Engineer: The target is a DUF3861 domain-containing protein from Pseudomonadota.

Target sequence: MQKKAGCRFRISVERADGDASPSDGVAPLAFEVWSHDDILAIADRVRAGTAFPPDDAAALAIGLKLFSGVMLAHRRDPLFAGVEPAIRAFIGDLKARVAPSVPPASD

Starting minibinder sequence: SEAELQAITAMLNVVEDQIAEVEKKIEAAERAGGGSKRELRRLRKIKNELFKEHDKLERRLEKFYL

Co-folded model of the target and the binder:
Amino acid sequence: MQKKAGCRFRISVERADGDASPSDGVAPLAFEVWSHDDILAIADRVRAGTAFPPDDAAALAIGLKLFSGVMLAHRRDPLFAGVEPAIRAFIGDLKARVAPSVPPASD
Amino acid sequence: SEAELQAITAMLNVVEDQIAEVEKKIEAAERAGGGSKRELRRLRKIKNELFKEHDKLERRLEKFYL
């Protein structure tokens, strides 16, 4: 089987606030995602290109990338039909905000 | 452009349907107790080419998102 080009990422979520009762709590969640894009580089770009606090920018970038990945893998699922145009428009606006300035034309 | 997005999406749907059809043929041939080994190799080659095309289309689609 030919290896698909891209990067594999491990996503882990666990409580940070010290609820240490495993029998009463939800176990830590870990899963892998595959992406043609470097998700960490995307998060760095959003952090550098927005005025959000760094944790908010990272959360926005990662959340949006993961949501979009699932949405694009399930294009025909009606769950996404109503929201897809709005998400695409929002992503376009975010990308415009984080894009580097075009250098001026040579003079 | 919206037209390019629609075209890529339509092509992805077609390729995904073709992959599902080839997978059904492979499963049927395997269930029949080892149908022609040449036919299974042919079907698997077609599936691999469809996966390559699917990957190219996915990359094009992803340009419209994050």

Analyst: All structures and binding effects here are computed estimates that experiments would have to confirm.

Engineer: The first candidate puts threonine in place of the binder's Asp55, tyrosine in place of Glu62 and arginine in place of Tyr65. Both acids hydrogen-bond to target His36, while Tyr65 lies against target Met71, Leu72, Glu84, Arg88 and Ile91. Does it gain or lose affinity?

Analyst: It loses a great deal of predicted affinity, and no reliable pose emerges. Arginine probably suits Tyr65's partly hydrophobic site poorly, though the other replacements may share the blame.

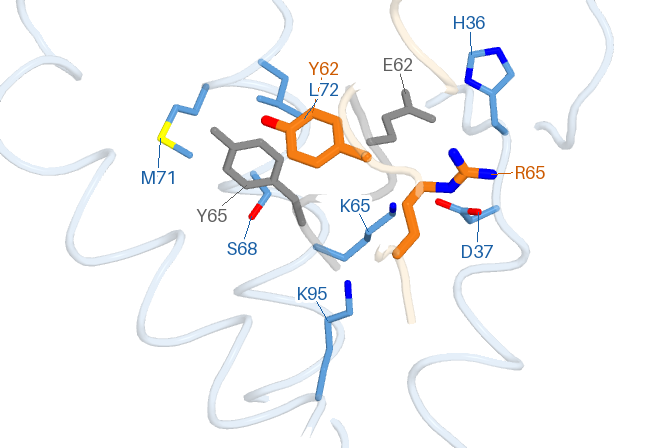
Arg65 and Tyr62, overlaid on the earlier pose near target His36, Met71 and Leu72, with old side chains gray, new ones orange and target residues blue. Dashes in these pictures mark polar contacts in a single prediction; the description keeps to bonds found in a majority of the models.

Engineer: Next come methionines in place of Glu2 and Leu61, which touch target Arg88 and Leu72 respectively, and aspartate in place of Leu66, which nestles among target Ile42, Leu64, Lys65 and Ile91. Harmful or helpful?

Analyst: Harmful, the predictions suggest. The methionines keep those partners, though Glu2's salt bridge goes. Asp66 leaves the hydrophobic pocket and sits near target Asp37, where like charges probably repel.

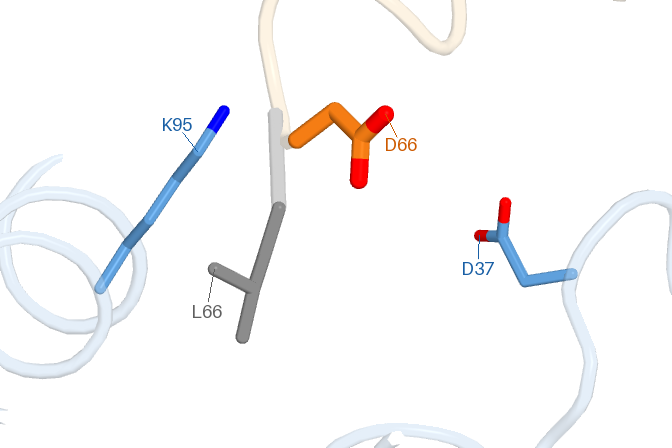
Aspartate in place of Leu66, with the old binder overlaid on the new pose, near target Asp37 and Lys95.

Engineer: How would you rank arginine in place of Lys52, which grazes target Gln2, with glutamine in place of Glu62, by target His36, and methionine in place of the pocket residue Leu66?

Analyst: Below the starting design in predicted binding. Arg52 finds no lasting partner, Gln62 lacks the hydrogen bond to His36, and Met66 misses target Ile42. Those last two losses may outweigh removing a charge near target Asp37.

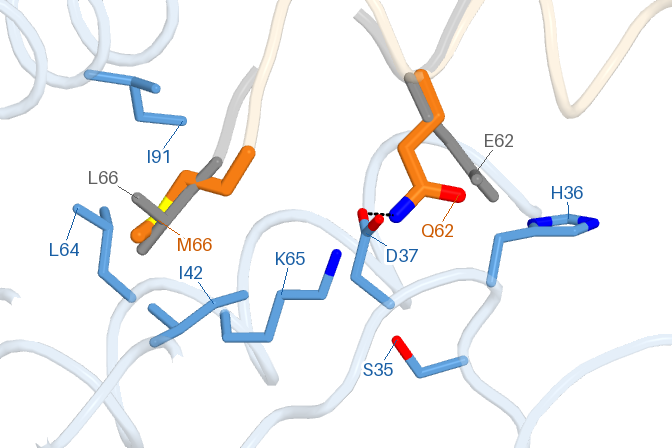
Met66 and Gln62 with target His36, Asp37, Ile42 and Ile91.

Engineer: I only have budget for improvements. Does methionine in place of Leu12, which rests on target Arg75, qualify alongside lysine in place of Glu58, which forms a salt bridge with target Lys4?

Analyst: It doesn't; predicted binding goes down. Met12 still meets Arg75, but Lys58 cannot pair with another positive charge, which is the likelier cost.

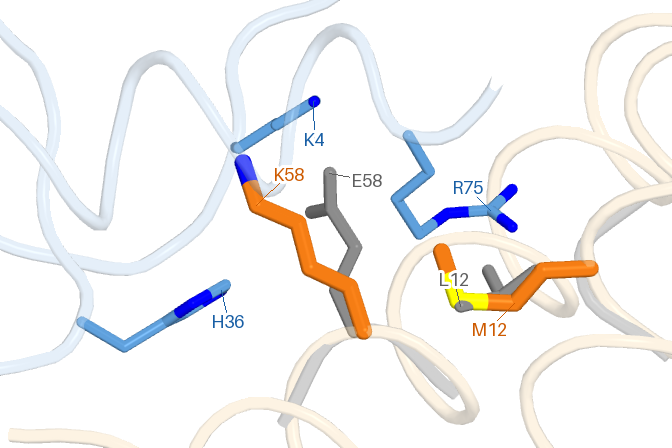
Lys58 and Met12 with target Lys4, His36 and Arg75.

Engineer: At the same sites, take alanine in place of Leu12 and aspartate in place of Glu58. Is affinity gained or lost?

Analyst: Lost, by the calculation. Ala12 hardly reaches target Arg75, and binder Asn13 loses its hydrogen bonds to target Arg76. Asp58 keeps the charge but not the bridge to target Lys4, presumably because it is one carbon shorter.

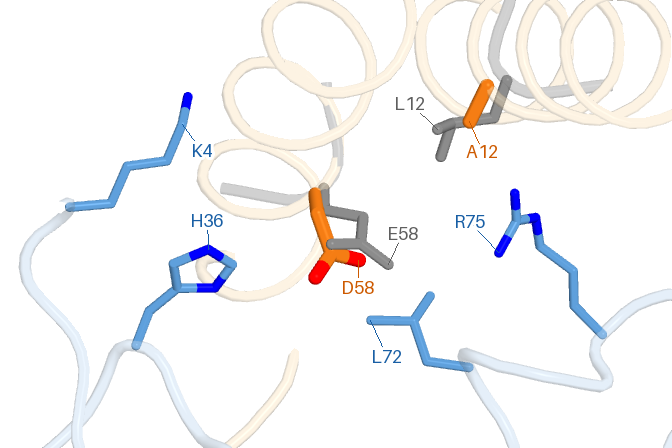
Asp58 and Ala12 with target Lys4, His36 and Arg75.

Engineer: Consider phenylalanine in place of Val14, lysine in place of Arg59 and alanine in place of Leu61. Val14 has no regular partner, Arg59 touches target His36 and the backbone of target Ala5, and Leu61 meets target Leu72. Helpful or harmful?

Analyst: Helpful, as modelled, so all three carry forward in the best design so far. Phe14 stays off the target, Lys59 keeps His36 but releases Ala5, and Ala61 still meets Leu72. Binder Thr9, Phe51 and Tyr65 pick up target Arg75, Met1 and Ser68 respectively. The smaller alanine may let the helices settle differently, but no replacement can be credited alone.

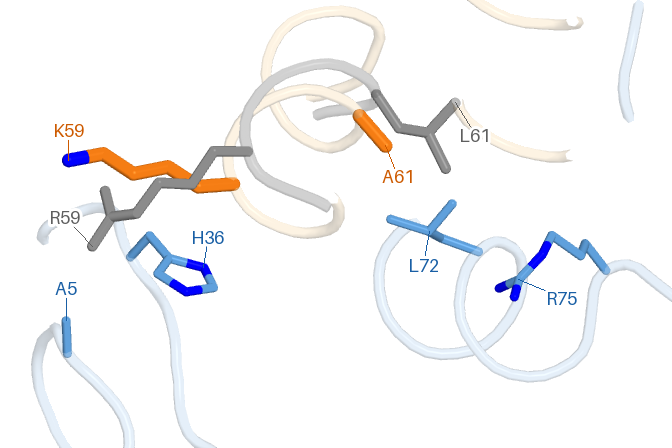
Lys59 and Ala61 with target Ala5, His36 and Leu72.

Engineer: Where does tyrosine in place of Phe51, which touches target Met1, rank when combined with arginine in place of Lys59, beside target His36?

Analyst: Level with the best design so far in predicted binding, so neither is kept. Tyr51 only brushes target Gln2, and Arg59 still leans on His36. This suggests that lysine mattered little to the previous gain.

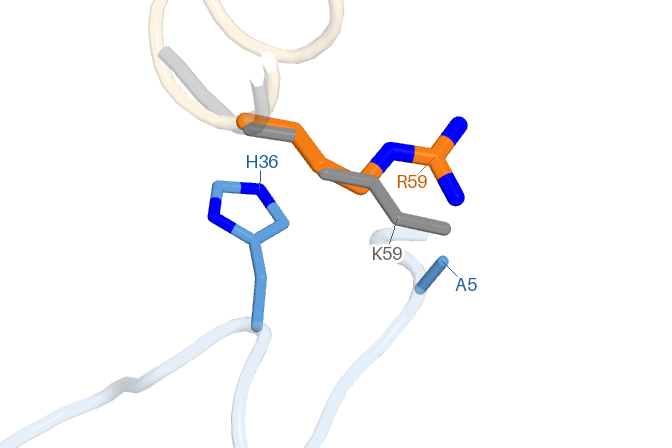
Arginine in place of Lys59 near target Ala5 and His36.

Engineer: Now aspartate in place of Glu62, a partner of target His36, tryptophan in place of Phe64, which skims target Arg88 and Lys95, and valine in place of the pocket's Leu66. Worth my budget?

Analyst: No; computed binding falls. Asp62 loses His36 yet remains near the negative target Asp37, and Trp64 makes only glancing contact. Val66 keeps target Ile42 but loses Leu64 and Ile91, so it seems too short for the pocket.

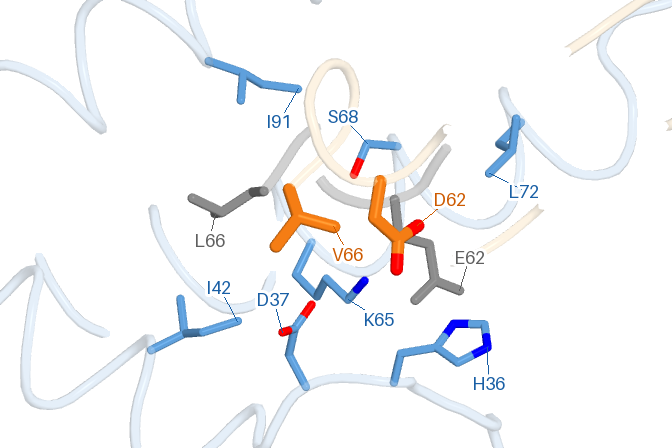
Val66 and Asp62 with target His36, Asp37, Ile42 and Ile91.

Engineer: What happens to affinity with glutamate in place of Thr9, against target Arg75, tyrosine in place of the peripheral Phe64, and histidine in place of the pocket's Leu66?

Analyst: Predicted affinity drops sharply, with no dependable pose. A polar ring in a hydrophobic pocket is a plausible cause, but there are no contacts to confirm it.

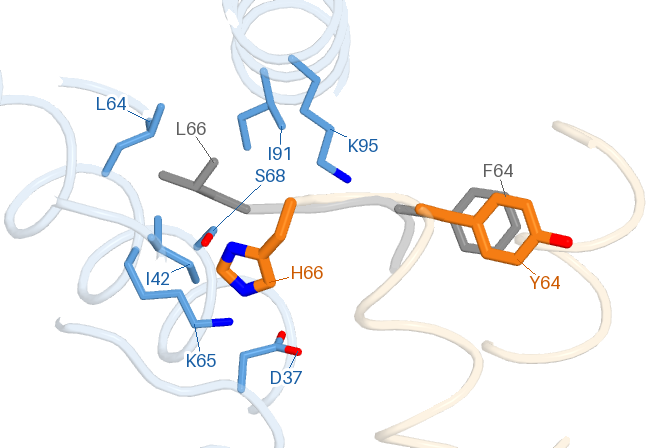
His66 and Tyr64, overlaid on the earlier pose near target Ile42, Leu64, Ile91 and Lys95.

Engineer: Take valine in place of Thr9 and alanine in place of Leu12, both on target Arg75, plus aspartate in place of Glu58, the partner of target Lys4. Does that help or harm?

Analyst: It apparently harms predicted binding. Val9, similar in shape to threonine, keeps Arg75. Ala12 again almost loses that contact and Asp58 misses Lys4, so the shortened side chains are the likelier causes.

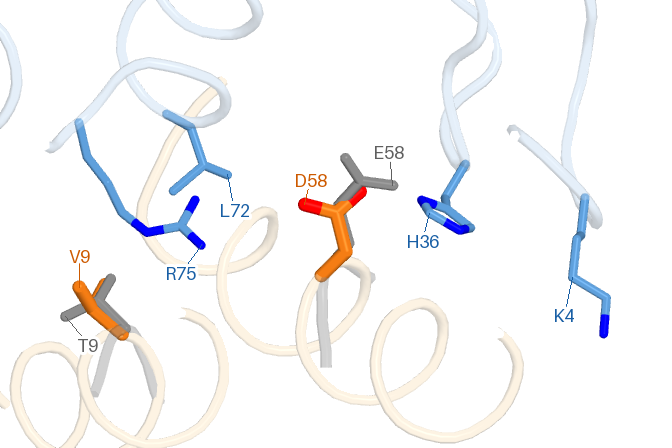
Asp58 and Val9 with target Lys4, His36 and Arg75.

Engineer: How do isoleucines in place of Lys59, on target His36, and Leu66, in the pocket, rank?

Analyst: Above the best design so far in predicted binding, and both carry forward. Ile59 rests on His36, so that contact needs no charge. Ile66 fits among target Ile42, Leu64, Lys65 and Ile91 and hydrogen-bonds to Lys65 through its backbone. Binder Lys52 now meets target Gln2, and Tyr65 regains packing against target Glu84. Isoleucine keeps leucine's size and hydrophobicity, and its branching may fit better, although either replacement could be responsible.

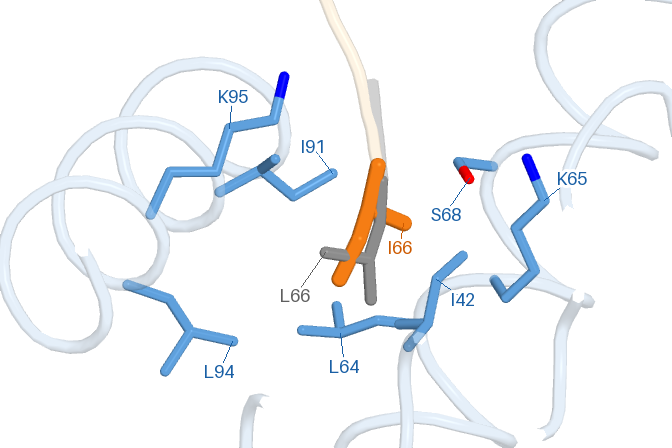
Isoleucine in place of Leu66 among target Ile42, Leu64, Lys65 and Ile91.

Engineer: Next are glycine in place of Leu5, which lies on target Arg88, leucine in place of Asn48, which has no steady partner, and aspartate in place of Glu58, paired with target Lys4. Does this qualify for my budget?

Analyst: It doesn't; predicted binding falls steeply. Gly5 scarcely touches Arg88, Leu48 stays clear, and Asp58 trades Lys4 for a hydrogen bond to target His36. Glycine removes a packing side chain and tends to loosen helices, which may deepen the loss.

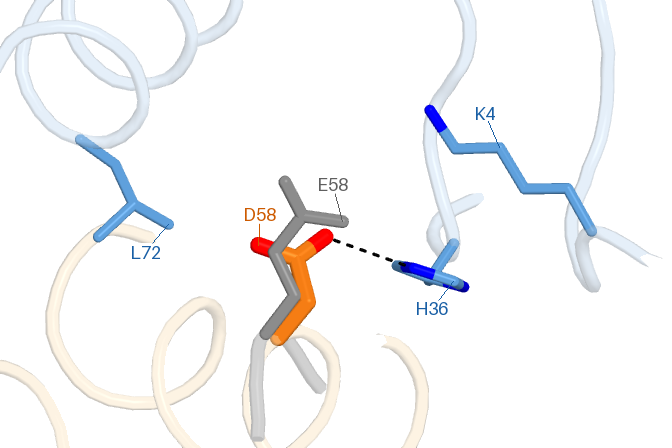
Aspartate in place of Glu58 near target Lys4, His36 and Leu72.

Engineer: Is affinity gained or lost with aspartate in place of Asn48 and leucine in place of Phe51, neither of which now holds a steady target contact?

Analyst: Neither; predicted affinity is about the same, and the replacements are dropped. Asp48 remains unengaged and Leu51 just brushes target Gln2, so both seem peripheral.

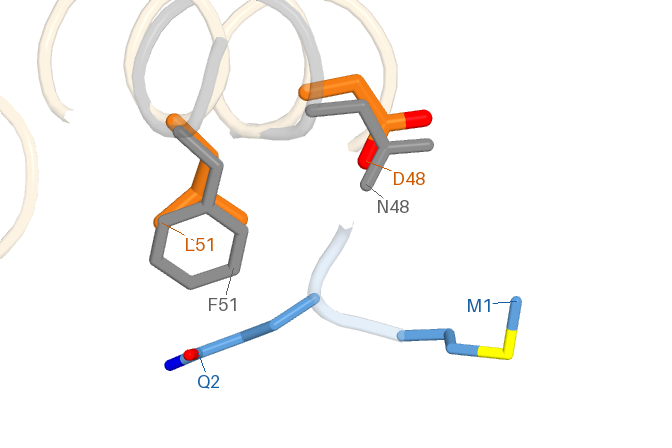
Leu51 and Asp48 with target Met1 and Gln2.

Engineer: Is valine in place of Thr9, on target Arg75, harmful or helpful with lysine in place of the unengaged His54 and aspartate in place of Glu58, which bridges to target Lys4?

Analyst: Harmful, according to the prediction. Val9 keeps Arg75 and Lys54 finds no partner. Asp58 loses Lys4 and most of its contact with target His36. With Leu12 intact this time, the case against shortening Glu58 grows.

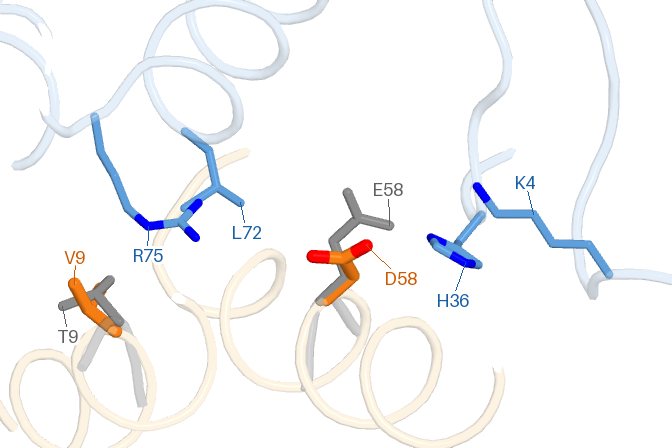
Asp58 and Val9 beside target Lys4, His36, Leu72 and Arg75.

Engineer: Rank phenylalanine in place of Glu16, asparagine in place of Asp55 and histidine in place of Tyr65. Glu16 pairs with target Arg75, Asp55 bonds to target His36, and Tyr65 spans target Ser68, Met71, Glu84, Arg88 and Ile91.

Analyst: Far below the best design so far in predicted binding, without a trustworthy pose. Phenylalanine cannot form a salt bridge, and histidine probably cannot reach Glu84 as tyrosine's hydroxyl does, but the effects cannot be separated.

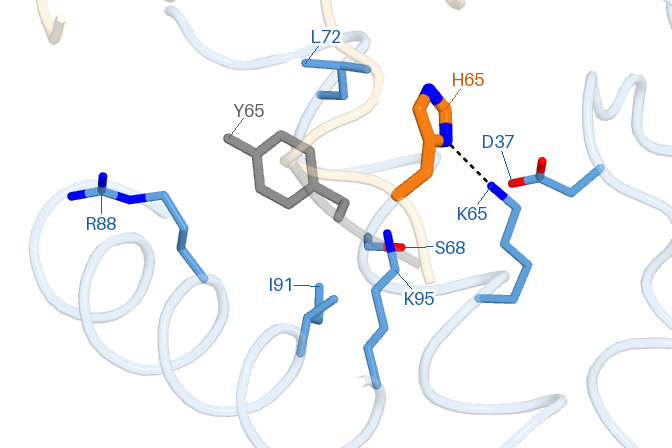
Histidine in place of Tyr65 near target Ser68, Arg88 and Ile91.

Engineer: Should I spend on glutamate in place of Leu5, on target Arg88, phenylalanine in place of Glu58, by target Lys4 and His36, and valine in place of the pocket's Ile66?

Analyst: No; expected binding is far weaker, although Glu5 forms a salt bridge with Arg88. Phe58 turns to target Leu72 and Ala73, binder Asp55 lets go of His36, and Val66 loses target Ile42, Leu64 and Ile91. One new charge pair seemingly cannot repay those losses.

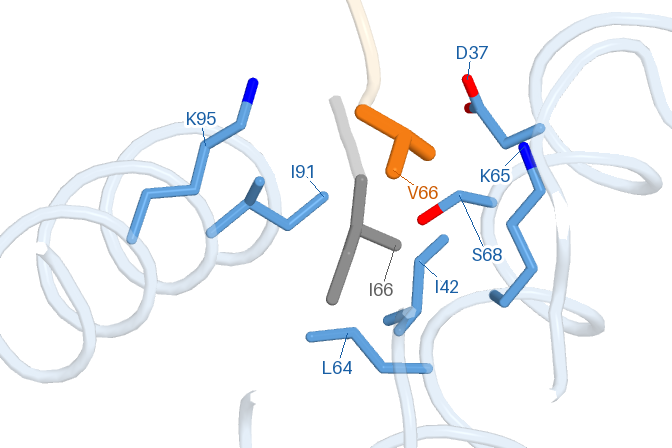
Valine in place of Ile66 near target Asp37, Ile42, Lys65 and Ile91.

Engineer: Take threonine in place of Asp55, bonded to target His36, tryptophan in place of Tyr65, bonded to target Glu84, and arginine in place of the pocket's Ile66. Does affinity rise or fall?

Analyst: It falls heavily in the prediction. Thr55 hardly meets His36, and Trp65 keeps the packing but not the Glu84 hydrogen bond. Arg66 pairs with target Asp37, yet approaches the positive target Arg45 and vacates the pocket, probably a poor exchange.

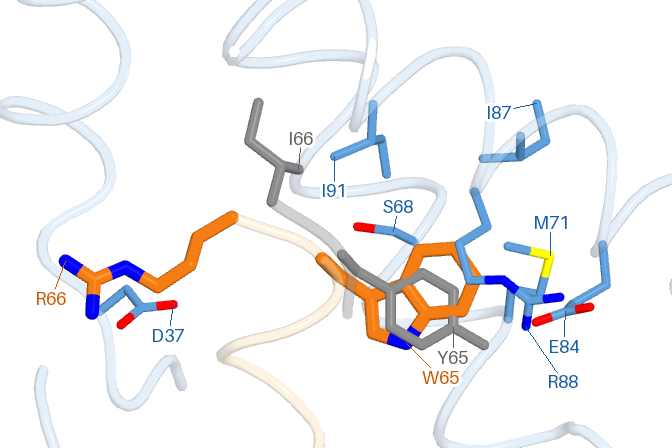
Trp65 and Arg66 with target Asp37, Met71, Glu84 and Ile91.

Engineer: What about glutamate in place of Thr9, which rests on target Arg75, and tryptophan in place of Glu16, which pairs with that arginine? Helpful or harmful?

Analyst: Very harmful, it is predicted, and no convincing pose forms. Tryptophan gives up the salt bridge, and an acid at position 9 apparently cannot substitute. Glu9 may itself be costly, since its earlier candidate also lacked a reliable pose.

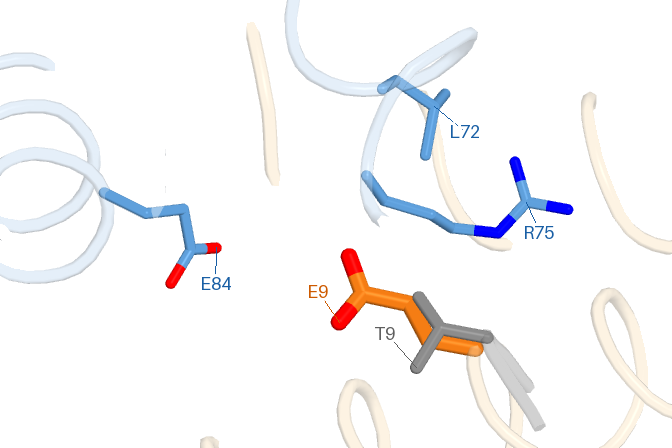
Glutamate in place of Thr9 near target Leu72, Arg75 and Glu84.

Engineer: Which design comes out best overall?

Analyst: The one carrying Phe14, Ile59, Ala61 and Ile66. Its predicted binding is far better than the starting design's, with a confidently modelled interface.

Final sequence: SEAELQAITAMLNFVEDQIAEVEKKIEAAERAGGGSKRELRRLRKIKNELFKEHDKLEIRAEKFYI

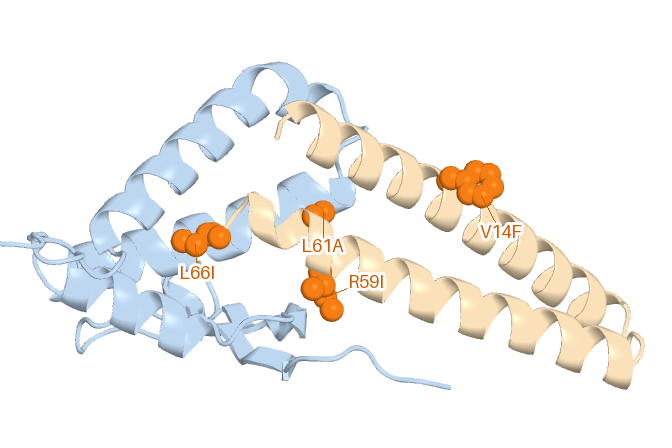
The final complex, with the target pale blue, the binder pale orange and the side chains that differ from the start as orange spheres.

Engineer: What does this target want from a binder?

Analyst: The predictions favor a hydrophobic anchor at the binder's tail. Isoleucine or leucine at 66 fills the pocket of target Ile42, Leu64 and Ile91, while Tyr65 covers target Met71 and Ile91 and hydrogen-bonds to Glu84.

On the second helix, they favor Asp55 and Glu62 bonding to target His36, and a full-length glutamate at 58 reaching target Lys4. Isoleucine suits 59 and alanine suits 61, while 48 and 51 appear tolerant.

On the first helix, they favor acids at 2, 16 and 17 facing target Arg88, Arg75 and Arg76 respectively, with Asn13 adding hydrogen bonds and Leu5, Thr9 and Leu12 packing against the arginines.

Although replacements always came in combination, the predictions argue against polar, charged or undersized residues at 66, replacing Tyr65, shortening 5, 12, 58 or 62, glutamate at 9, and aromatic rings in place of the acids.